# Reading an antibody interface on the toxin CbtA

The surface this antibody Fv covers on CbtA, a cytoskeleton-binding toxin from *Escherichia coli*, is built from helices and adjoining loops, with hydrophobic side chains set among polar and charged ones. All structures and binding changes here are computed by a model that judges predicted interfaces, and none is measured.

Target sequence: MKTLPVLPGQAASSRPSPVEIWQILLSRLLDQHYGLTLNDTPFADERVIEQHIEAGISLCDAVNFLVEKYALVRTDQPGFSACTRSQLINSIDILRARRATGLMTRDNYRTVNNITLGKYPEAK

Starting design: VH: QVQLVQSGAEVKKPGASVKVSCKASGYTFTRYFINWMRQAPGQGLEWMGWIPTGGRKPTYADKFQGRVTFTLDTSISTAYMELSRLRSDDTAVYYCARGRKRIWLDLLEYWGQGTLVTVSS VL: DVVMTQSPLSLPVTLGQPASISCRSSQSLEFLGGILHLHWYLQKPGQSPQLLIYLASLRFSGVPDRFSGSGSGTDFTLKISRVEAEDVGVYYCMQDLQLPLTFGQGTKLEIK

The two are predicted to dock like this:
């Protein structure tokens, strides 16, 4: 729903909310590294995402909890074996996901960085 | 419509084994884990473990390690739980259950109707 | 193993009156200080358990808003604001922070 009209010559945009940033990045990370969709996980429920953000949980920690609890195996590396390779994601995976989704611009860099690190994001 | 239908009641003697089946329908069987629980008469619920339906190893609660085996027949969308060396305190209703999401295996939304296993001499 | 302790174990209630069920865990159920891995199930007479509340406070789809959950750390509460005849059964808390999954002993809710 649009709350304000778009003025002539002005791009129709708003900065994505913290929940939307989590949805975008989780969708990318889950698909890229585990062959999963957001809907396959508890993060399909926005209330679950909201709880994690409010708790100050980093995006990396949120994904890795699922990886460890459910023994998820990465699909983007040779030899899908928990015995020989870490199945966890790391800060490099987060940065790559941010690049792939347009969340590494001058306009959004600091905000997205804070949200992914579990820092208290600015409301609105 | 997700449905889990279990095999019928069994009566066994101590020392025997029992194998309970759980036939799934209404979803892609190989995408979700199956959990197993039991409930002794007048008692609470006890988790026995889970089995991934996509070929990974089962997880068993320590209490049942060495006595319980989870298996699958994916061609008929059926999970099995076999409990060996039965004792009288294994008398219980045994349940299979599926989690809400592929990767929320233990938030148990769909349950079978239960299978009573009675162990008596 | 995480031990889950419910009280009361038997809860007779007059229709239309509130009910409150307590669940205590032997260890904190908080993931990283915020996410509460505690769930509530209801097993009606002759039925399999059904999910009511997940992550301490989130109502499952189709669950009436007279059911609410709260808590923190090791202490959790399920409340029913006005008990109806259909609410009869055994209520279980369950934790899924650690394996094995563990349930409380159950609270049998009955109408007086």

Binder residues carry H: for the heavy chain or L: for the light chain, and target residues have no prefix. Numbering is sequential along each chain and follows no antibody scheme. Each variant is made from, and compared with, the best design so far, called the parent.

## Variant 1

What happens with H:Arg56 to Gly in CDR-H2, H:Ile103 to Val in CDR-H3 and L:Leu32 to Gly in CDR-L1?

The variant ranks worse, so the starting design remains the parent. H:Arg56 hydrogen-bonds to the backbone of Ala71, a link that glycine loses. L:Leu32 rests against Ile57 and Asp61, whereas glycine only grazes Ala55 and Ile57. H:Val103 keeps the contacts of the isoleucine, while H:Trp50 loses its contact with Tyr70. Thinner packing may account for the decline, but no single substitution can be blamed.

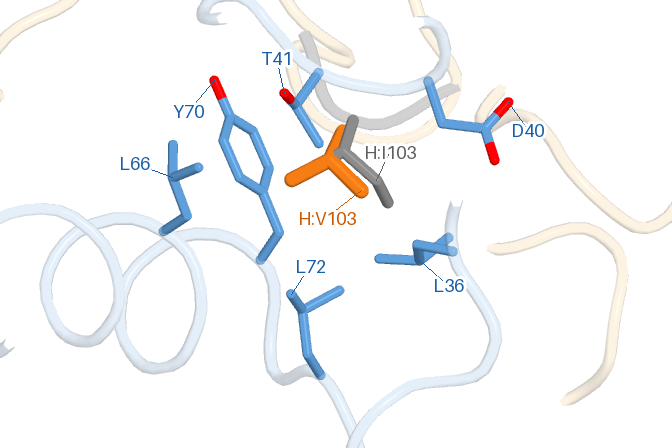
H:Ile103 to Val among Leu36, Asp40, Thr41, Leu66, Tyr70 and Leu72, with the old side chain gray, the new one orange and target residues blue. Throughout, dashed lines are the polar contacts of just the one model drawn; only those that persist from model to model count as bonds in the text.

## Variant 2

How does H:Ile103 to Val fare alongside H:Lys101 to Ala, also in CDR-H3, and L:Leu32 to Asn?

Predicted binding is stronger, and this variant becomes the parent. H:Val103 sits in the largely hydrophobic pocket of Leu36, Thr41, Leu66, Tyr70 and Leu72, keeps the backbone hydrogen bond with Asp40 and adds packing there. H:Ala101 gives up the lysine's hydrogen bonds to Asn39, and L:Asn32 holds Ile57 but leaves Asp61. Since contacts are mostly lost, they do not readily explain the gain.

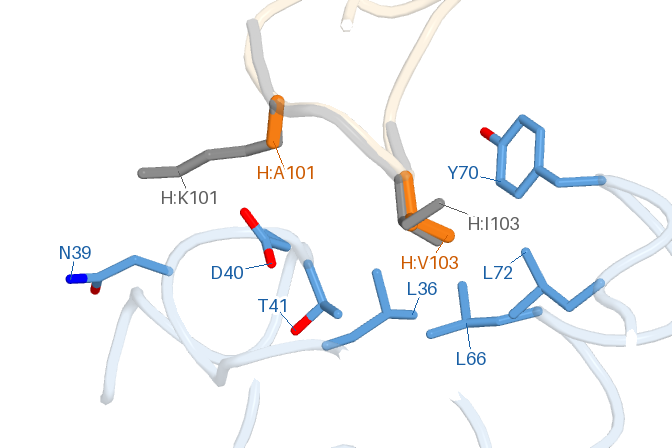
H:Ile103 to Val and H:Lys101 to Ala, with Leu36, Asn39, Asp40, Thr41 and Tyr70.

## Variant 3

What is the effect of H:Arg31 to Asp in CDR-H1, H:Arg56 to Gly, and L:Leu36 to Asn in CDR-L1?

The combination is computed to be favorable, and all three substitutions carry forward. Neither H:31 nor L:36 has a lasting target contact before or after. In this parent H:Arg56 only brushes Tyr70 and Ala71, so glycine has little to lose. The contacts leave the improvement unexplained, though reduced positive charge or altered loop preferences could contribute.

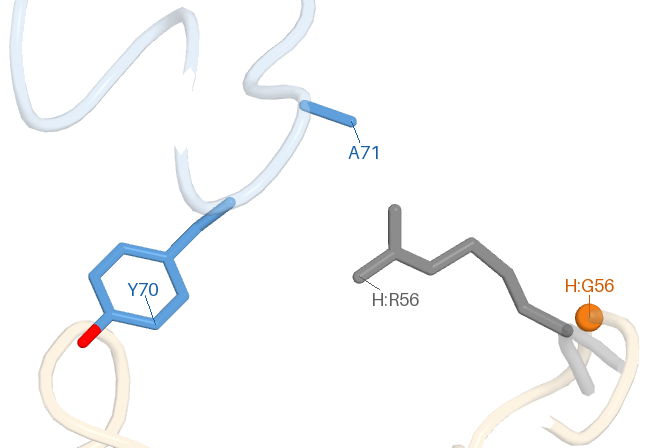
H:Arg56 to Gly beside Tyr70 and Ala71.

## Variant 4

Where does the design rank with H:Ala101 to Gly and H:Trp104 to Thr in CDR-H3, plus L:Asn32 to Arg?

It ranks far worse and is set aside. H:Trp104 lies against Pro42; threonine keeps that contact and adds Thr41 and a backbone hydrogen bond with Asp40. L:Arg32 gains a salt bridge with Asp61, while H:Gly101 merely skims Asp40. Elsewhere, the hydrogen bonds from L:Tyr54 to Arg47 and from L:Leu55 to Gln51 disappear. A more flexible, less bulky CDR-H3 might seat the Fv differently, but the contacts alone do not explain so large a drop.

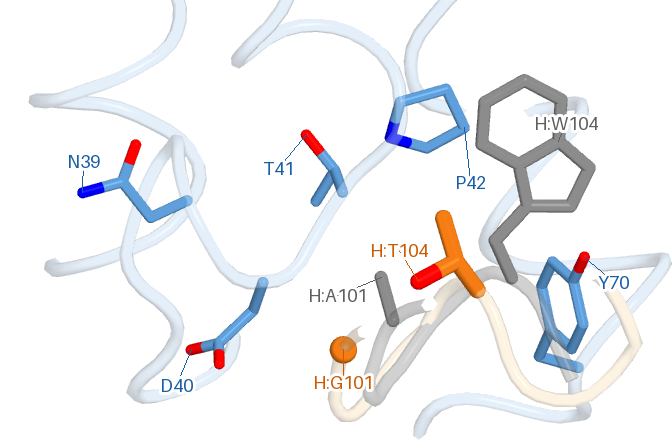
H:Trp104 to Thr and H:Ala101 to Gly, with Asn39, Asp40, Thr41, Pro42 and Tyr70.

## Variant 5

What follows from H:Val103 to Tyr, L:Ile35 to Ser in CDR-L1 and L:Leu55 to Trp in CDR-L2?

Together they are predicted to destabilize the complex greatly, and the parent stays. H:Tyr103 keeps the backbone bond with Asp40 but loses packing against Asp40, Thr41 and Leu66, suggesting that the ring fits the pocket poorly. L:Ile35 covers Gln51, His52 and Ile57, where the small, polar serine makes only glancing contact. L:Trp55 adds His52, but H:Arg102 loses its salt bridge with Asp40. Any of the substitutions may share in the cost.

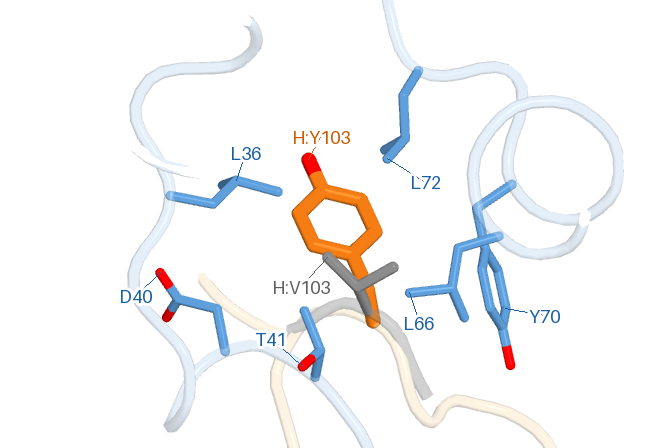
H:Val103 to Tyr among Leu36, Asp40, Thr41, Leu66, Tyr70 and Leu72.

## Variant 6

How do H:Trp104 to Ser, L:Asn32 to Gly and L:Ile35 to Val affect the complex?

Predicted binding is about the same, so the parent is kept. L:Val35 preserves the packing against Gln51, His52 and Ile57, as a similar branched side chain might be expected to. H:Ser104 trades Pro42 for a backbone hydrogen bond to Tyr70, and L:Gly32 scarcely reaches Ile57. H:Phe33 and H:Trp50 now meet Tyr70, perhaps offsetting the contacts that H:Val103 loses with Leu36, Asp40 and Thr41.

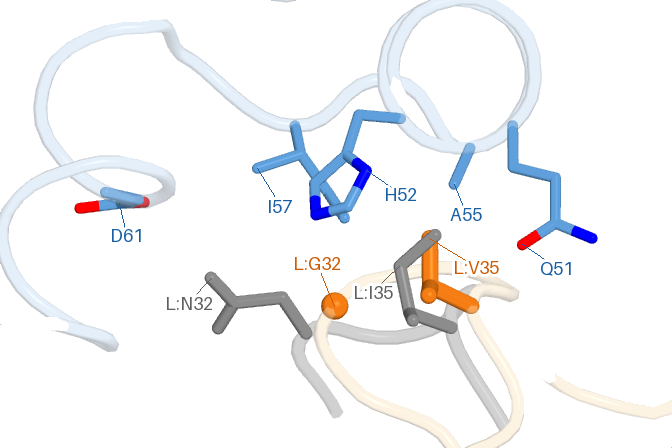
L:Ile35 to Val and L:Asn32 to Gly, with Gln51, His52, Ala55, Ile57 and Asp61.

## Variant 7

What does L:Gly33 to Lys in CDR-L1 do by itself?

The ranking hardly moves, and the substitution is not adopted. Glycine has no persistent target contact, and lysine only brushes Ala55, although L:Phe31 gains contact with Asp61. The new charge finds no partner, which suggests that it faces mostly solvent.

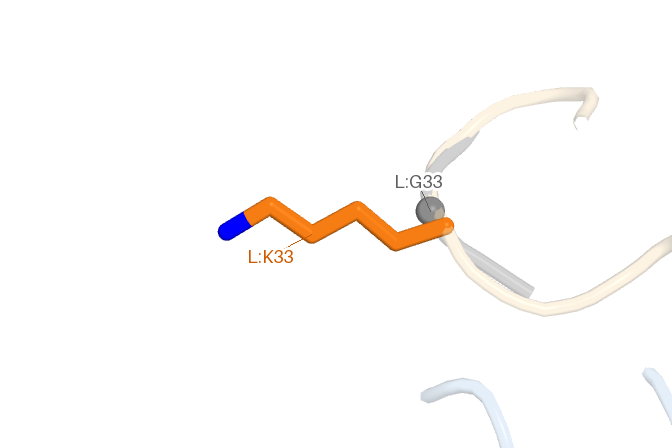
L:Gly33 to Lys, with no target residue near enough to be drawn.

## Variant 8

What comes of H:Leu105 to Gly in CDR-H3, with L:Asn32 to Lys and L:His37 to Tyr in CDR-L1?

This set is computed to be slightly unfavorable, leaving the parent in place. H:Leu105 rests on Tyr70, which glycine can hardly reach. L:Tyr37 meets Phe65 as the histidine does. L:Lys32 forms a salt bridge with Asp61, but the one between H:Arg102 and Asp40 is lost. That loss and the reduced cover over Tyr70 may outweigh the gains.

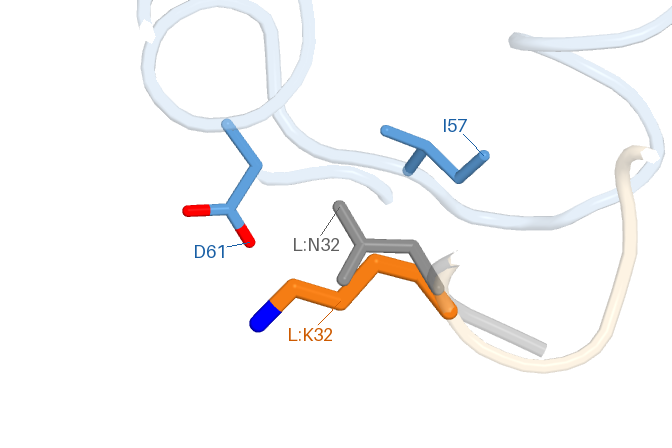
L:Asn32 to Lys beside Ile57 and Asp61.

## Variant 9

How does L:Asn32 to Tyr alone compare with the parent?

It ranks about level, and asparagine stays. The ring keeps Ile57 and extends to Asp61, and H:Trp50 picks up Tyr70. Meanwhile, contacts lapse between H:Val103 and Asp40, L:Leu55 and Gln51, and L:Leu58 and Val48. Extra bulk at L:32 appears to be tolerated without net benefit.

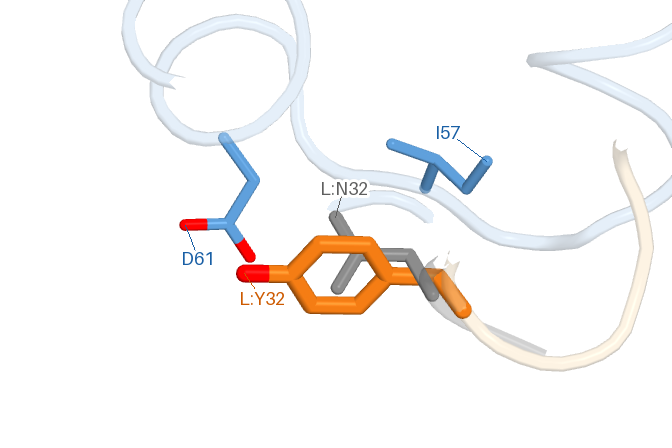
L:Asn32 to Tyr beside Ile57 and Asp61.

## Variant 10

What results from H:Arg102 to Glu and H:Trp104 to Tyr in CDR-H3, with L:Leu58 to Tyr in CDR-L2?

Predicted binding is far weaker, and the parent is retained. In the parent, H:Arg102 forms a salt bridge with Asp40, H:Trp104 covers Pro42, and L:Leu58 lies against Arg47, Val48 and Gln51. The variant cannot be placed reliably on the target, so its contacts are unknown. Repulsion between the new glutamate and Asp40 is plausible, but is not tested separately.

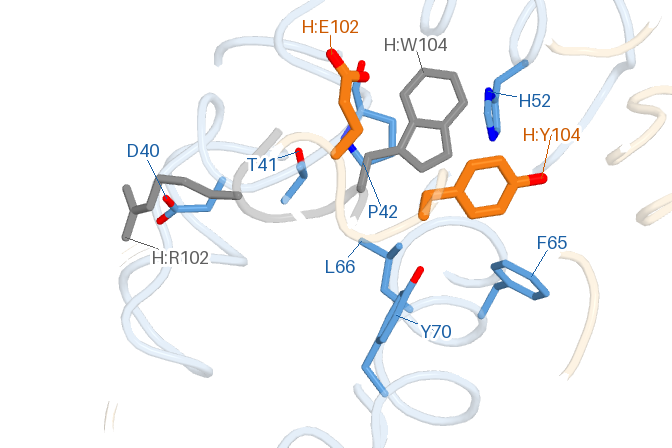
H:Trp104 to Tyr and H:Arg102 to Glu, with the old binder laid onto the new pose near Asp40, Thr41, Pro42 and Tyr70.

## Variant 11

How does the design respond to H:Leu108 to Phe in CDR-H3, with L:Phe31 to Tyr and L:Asn32 to Lys in CDR-L1?

The change is computed to be roughly neutral and is not carried forward. Neither side chain at H:108 steadily engages the target. L:Tyr31 keeps Phe65, adds Ile57 and hydrogen-bonds to the Asp61 backbone, while L:Lys32 again pairs with that residue's charge. However, H:Val103 loses packing against Asp40 and Leu66, as does H:Asp106 against Tyr70. The light-chain gains and heavy-chain losses may cancel.

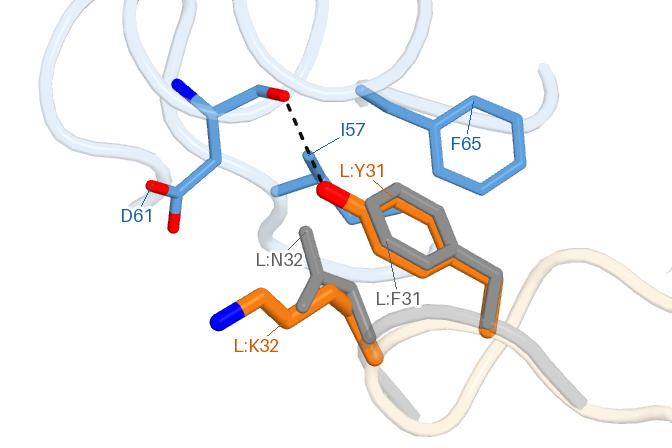
L:Phe31 to Tyr and L:Asn32 to Lys, with Ile57, Asp61 and Phe65.

## Variant 12

What happens when CDR-L1 takes L:Asn32 to Tyr, L:Gly33 to Met and L:Gly34 to Leu?

The result is computed to be highly unfavorable, so the parent stands. L:Tyr32 adds packing and a hydrogen bond with Asp61, L:Met33 finds no steady partner, and L:Leu34 presses on Glu54 and Ala55, where glycine only skims Ala55. In the heavy chain, H:Val103 loses Leu36, Asp40 and Leu66. Tyrosine at L:32 and lysine at L:33 are each tolerated alone, so suspicion falls on replacing L:Gly34, which may permit a backbone shape that leucine disfavors. The methionine or the combination could also be responsible.

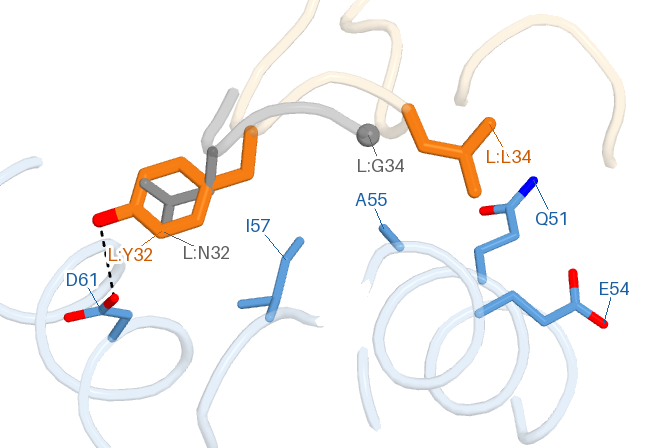
L:Asn32 to Tyr and L:Gly34 to Leu, with Gln51, Glu54, Ala55, Ile57 and Asp61.

## Variant 13

Where do H:Arg102 to His, H:Val103 to Tyr and, in CDR-L3, L:Leu97 to Asp leave the design?

It ranks far worse, and none of the substitutions is kept. No dependable bound structure emerges, so only the parent's contacts offer clues. Mostly neutral histidine would be a poor stand-in for arginine opposite Asp40, tyrosine may crowd the valine's pocket, and aspartate would put a charge where L:Leu97 meets the Phe65 ring. These possible costs cannot be separated.

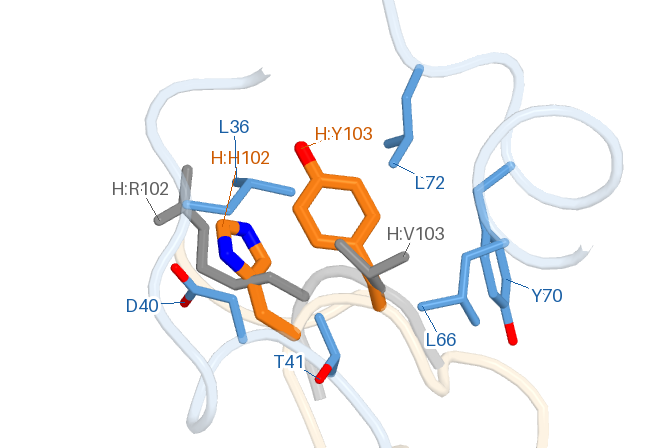
H:Val103 to Tyr and H:Arg102 to His, with Leu36, Asp40, Thr41, Leu66, Tyr70 and Leu72.

## Variant 14

What does H:Leu105 to Met do on its own?

It is predicted to stabilize the complex slightly and is carried forward. Both side chains lie against Tyr70, and H:Val103 loses its contact with Leu66. Flexible, sulfur-containing methionine may fit the aromatic ring a little better, though no new contact shows this.

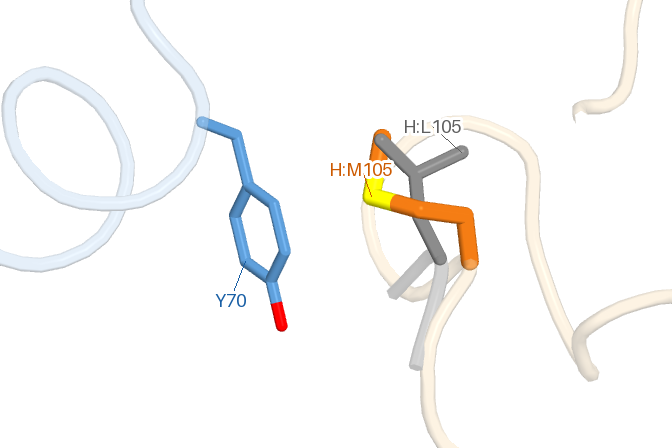
H:Leu105 to Met beside Tyr70.

## What CbtA wants from a binder

Variant 14 is the best design overall, ranking far better than the start, with a confidently predicted interface. It carries H:Arg31 to Asp, H:Arg56 to Gly, H:Lys101 to Ala, H:Ile103 to Val, H:Leu105 to Met, L:Leu32 to Asn and L:Leu36 to Asn.

Final design: VH: QVQLVQSGAEVKKPGASVKVSCKASGYTFTDYFINWMRQAPGQGLEWMGWIPTGGGKPTYADKFQGRVTFTLDTSISTAYMELSRLRSDDTAVYYCARGRARVWMDLLEYWGQGTLVTVSS VL: DVVMTQSPLSLPVTLGQPASISCRSSQSLEFNGGINHLHWYLQKPGQSPQLLIYLASLRFSGVPDRFSGSGSGTDFTLKISRVEAEDVGVYYCMQDLQLPLTFGQGTKLEIK

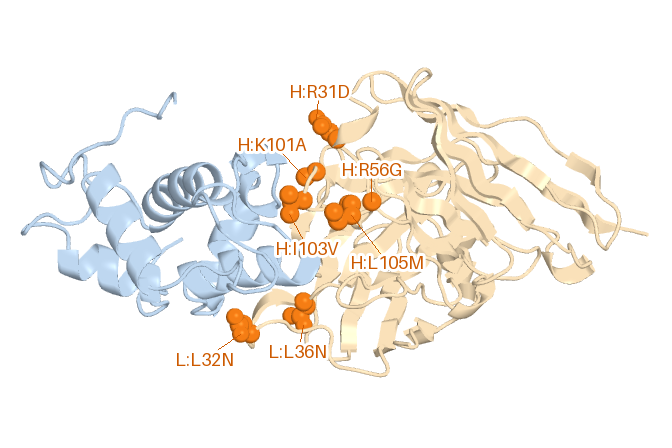
The whole final complex, with the target pale blue, the binder pale orange and side chains that differ from the start as orange spheres.

In CDR-H3, the predictions favor a positive side chain at H:102 facing Asp40, a compact hydrophobic one at H:103 in the pocket, and backbone hydrogen bonds from these residues to Asp40. Methionine is slightly preferred to leucine at H:105, against Tyr70. The acidic H:Asp106 and L:Asp96 pair with Lys69, although neither is varied here.

On the light chain, the favored designs cover Phe65 and Ile57 with L:Phe31, L:His37, L:Leu97 and a branched hydrophobic residue at L:35. L:Tyr54 and CDR-L2 meet the stretch from Asp45 to Gln51. Position L:32 is permissive, and no variant with a salt bridge from there to Asp61 ranks better.

The predictions argue against losing the arginine at H:102, placing tyrosine at H:103, making L:35 or L:97 polar, adding bulk at L:34, or shrinking H:101 and H:104 together. Each of these cautions rests on variants with several substitutions, so the individual costs remain uncertain.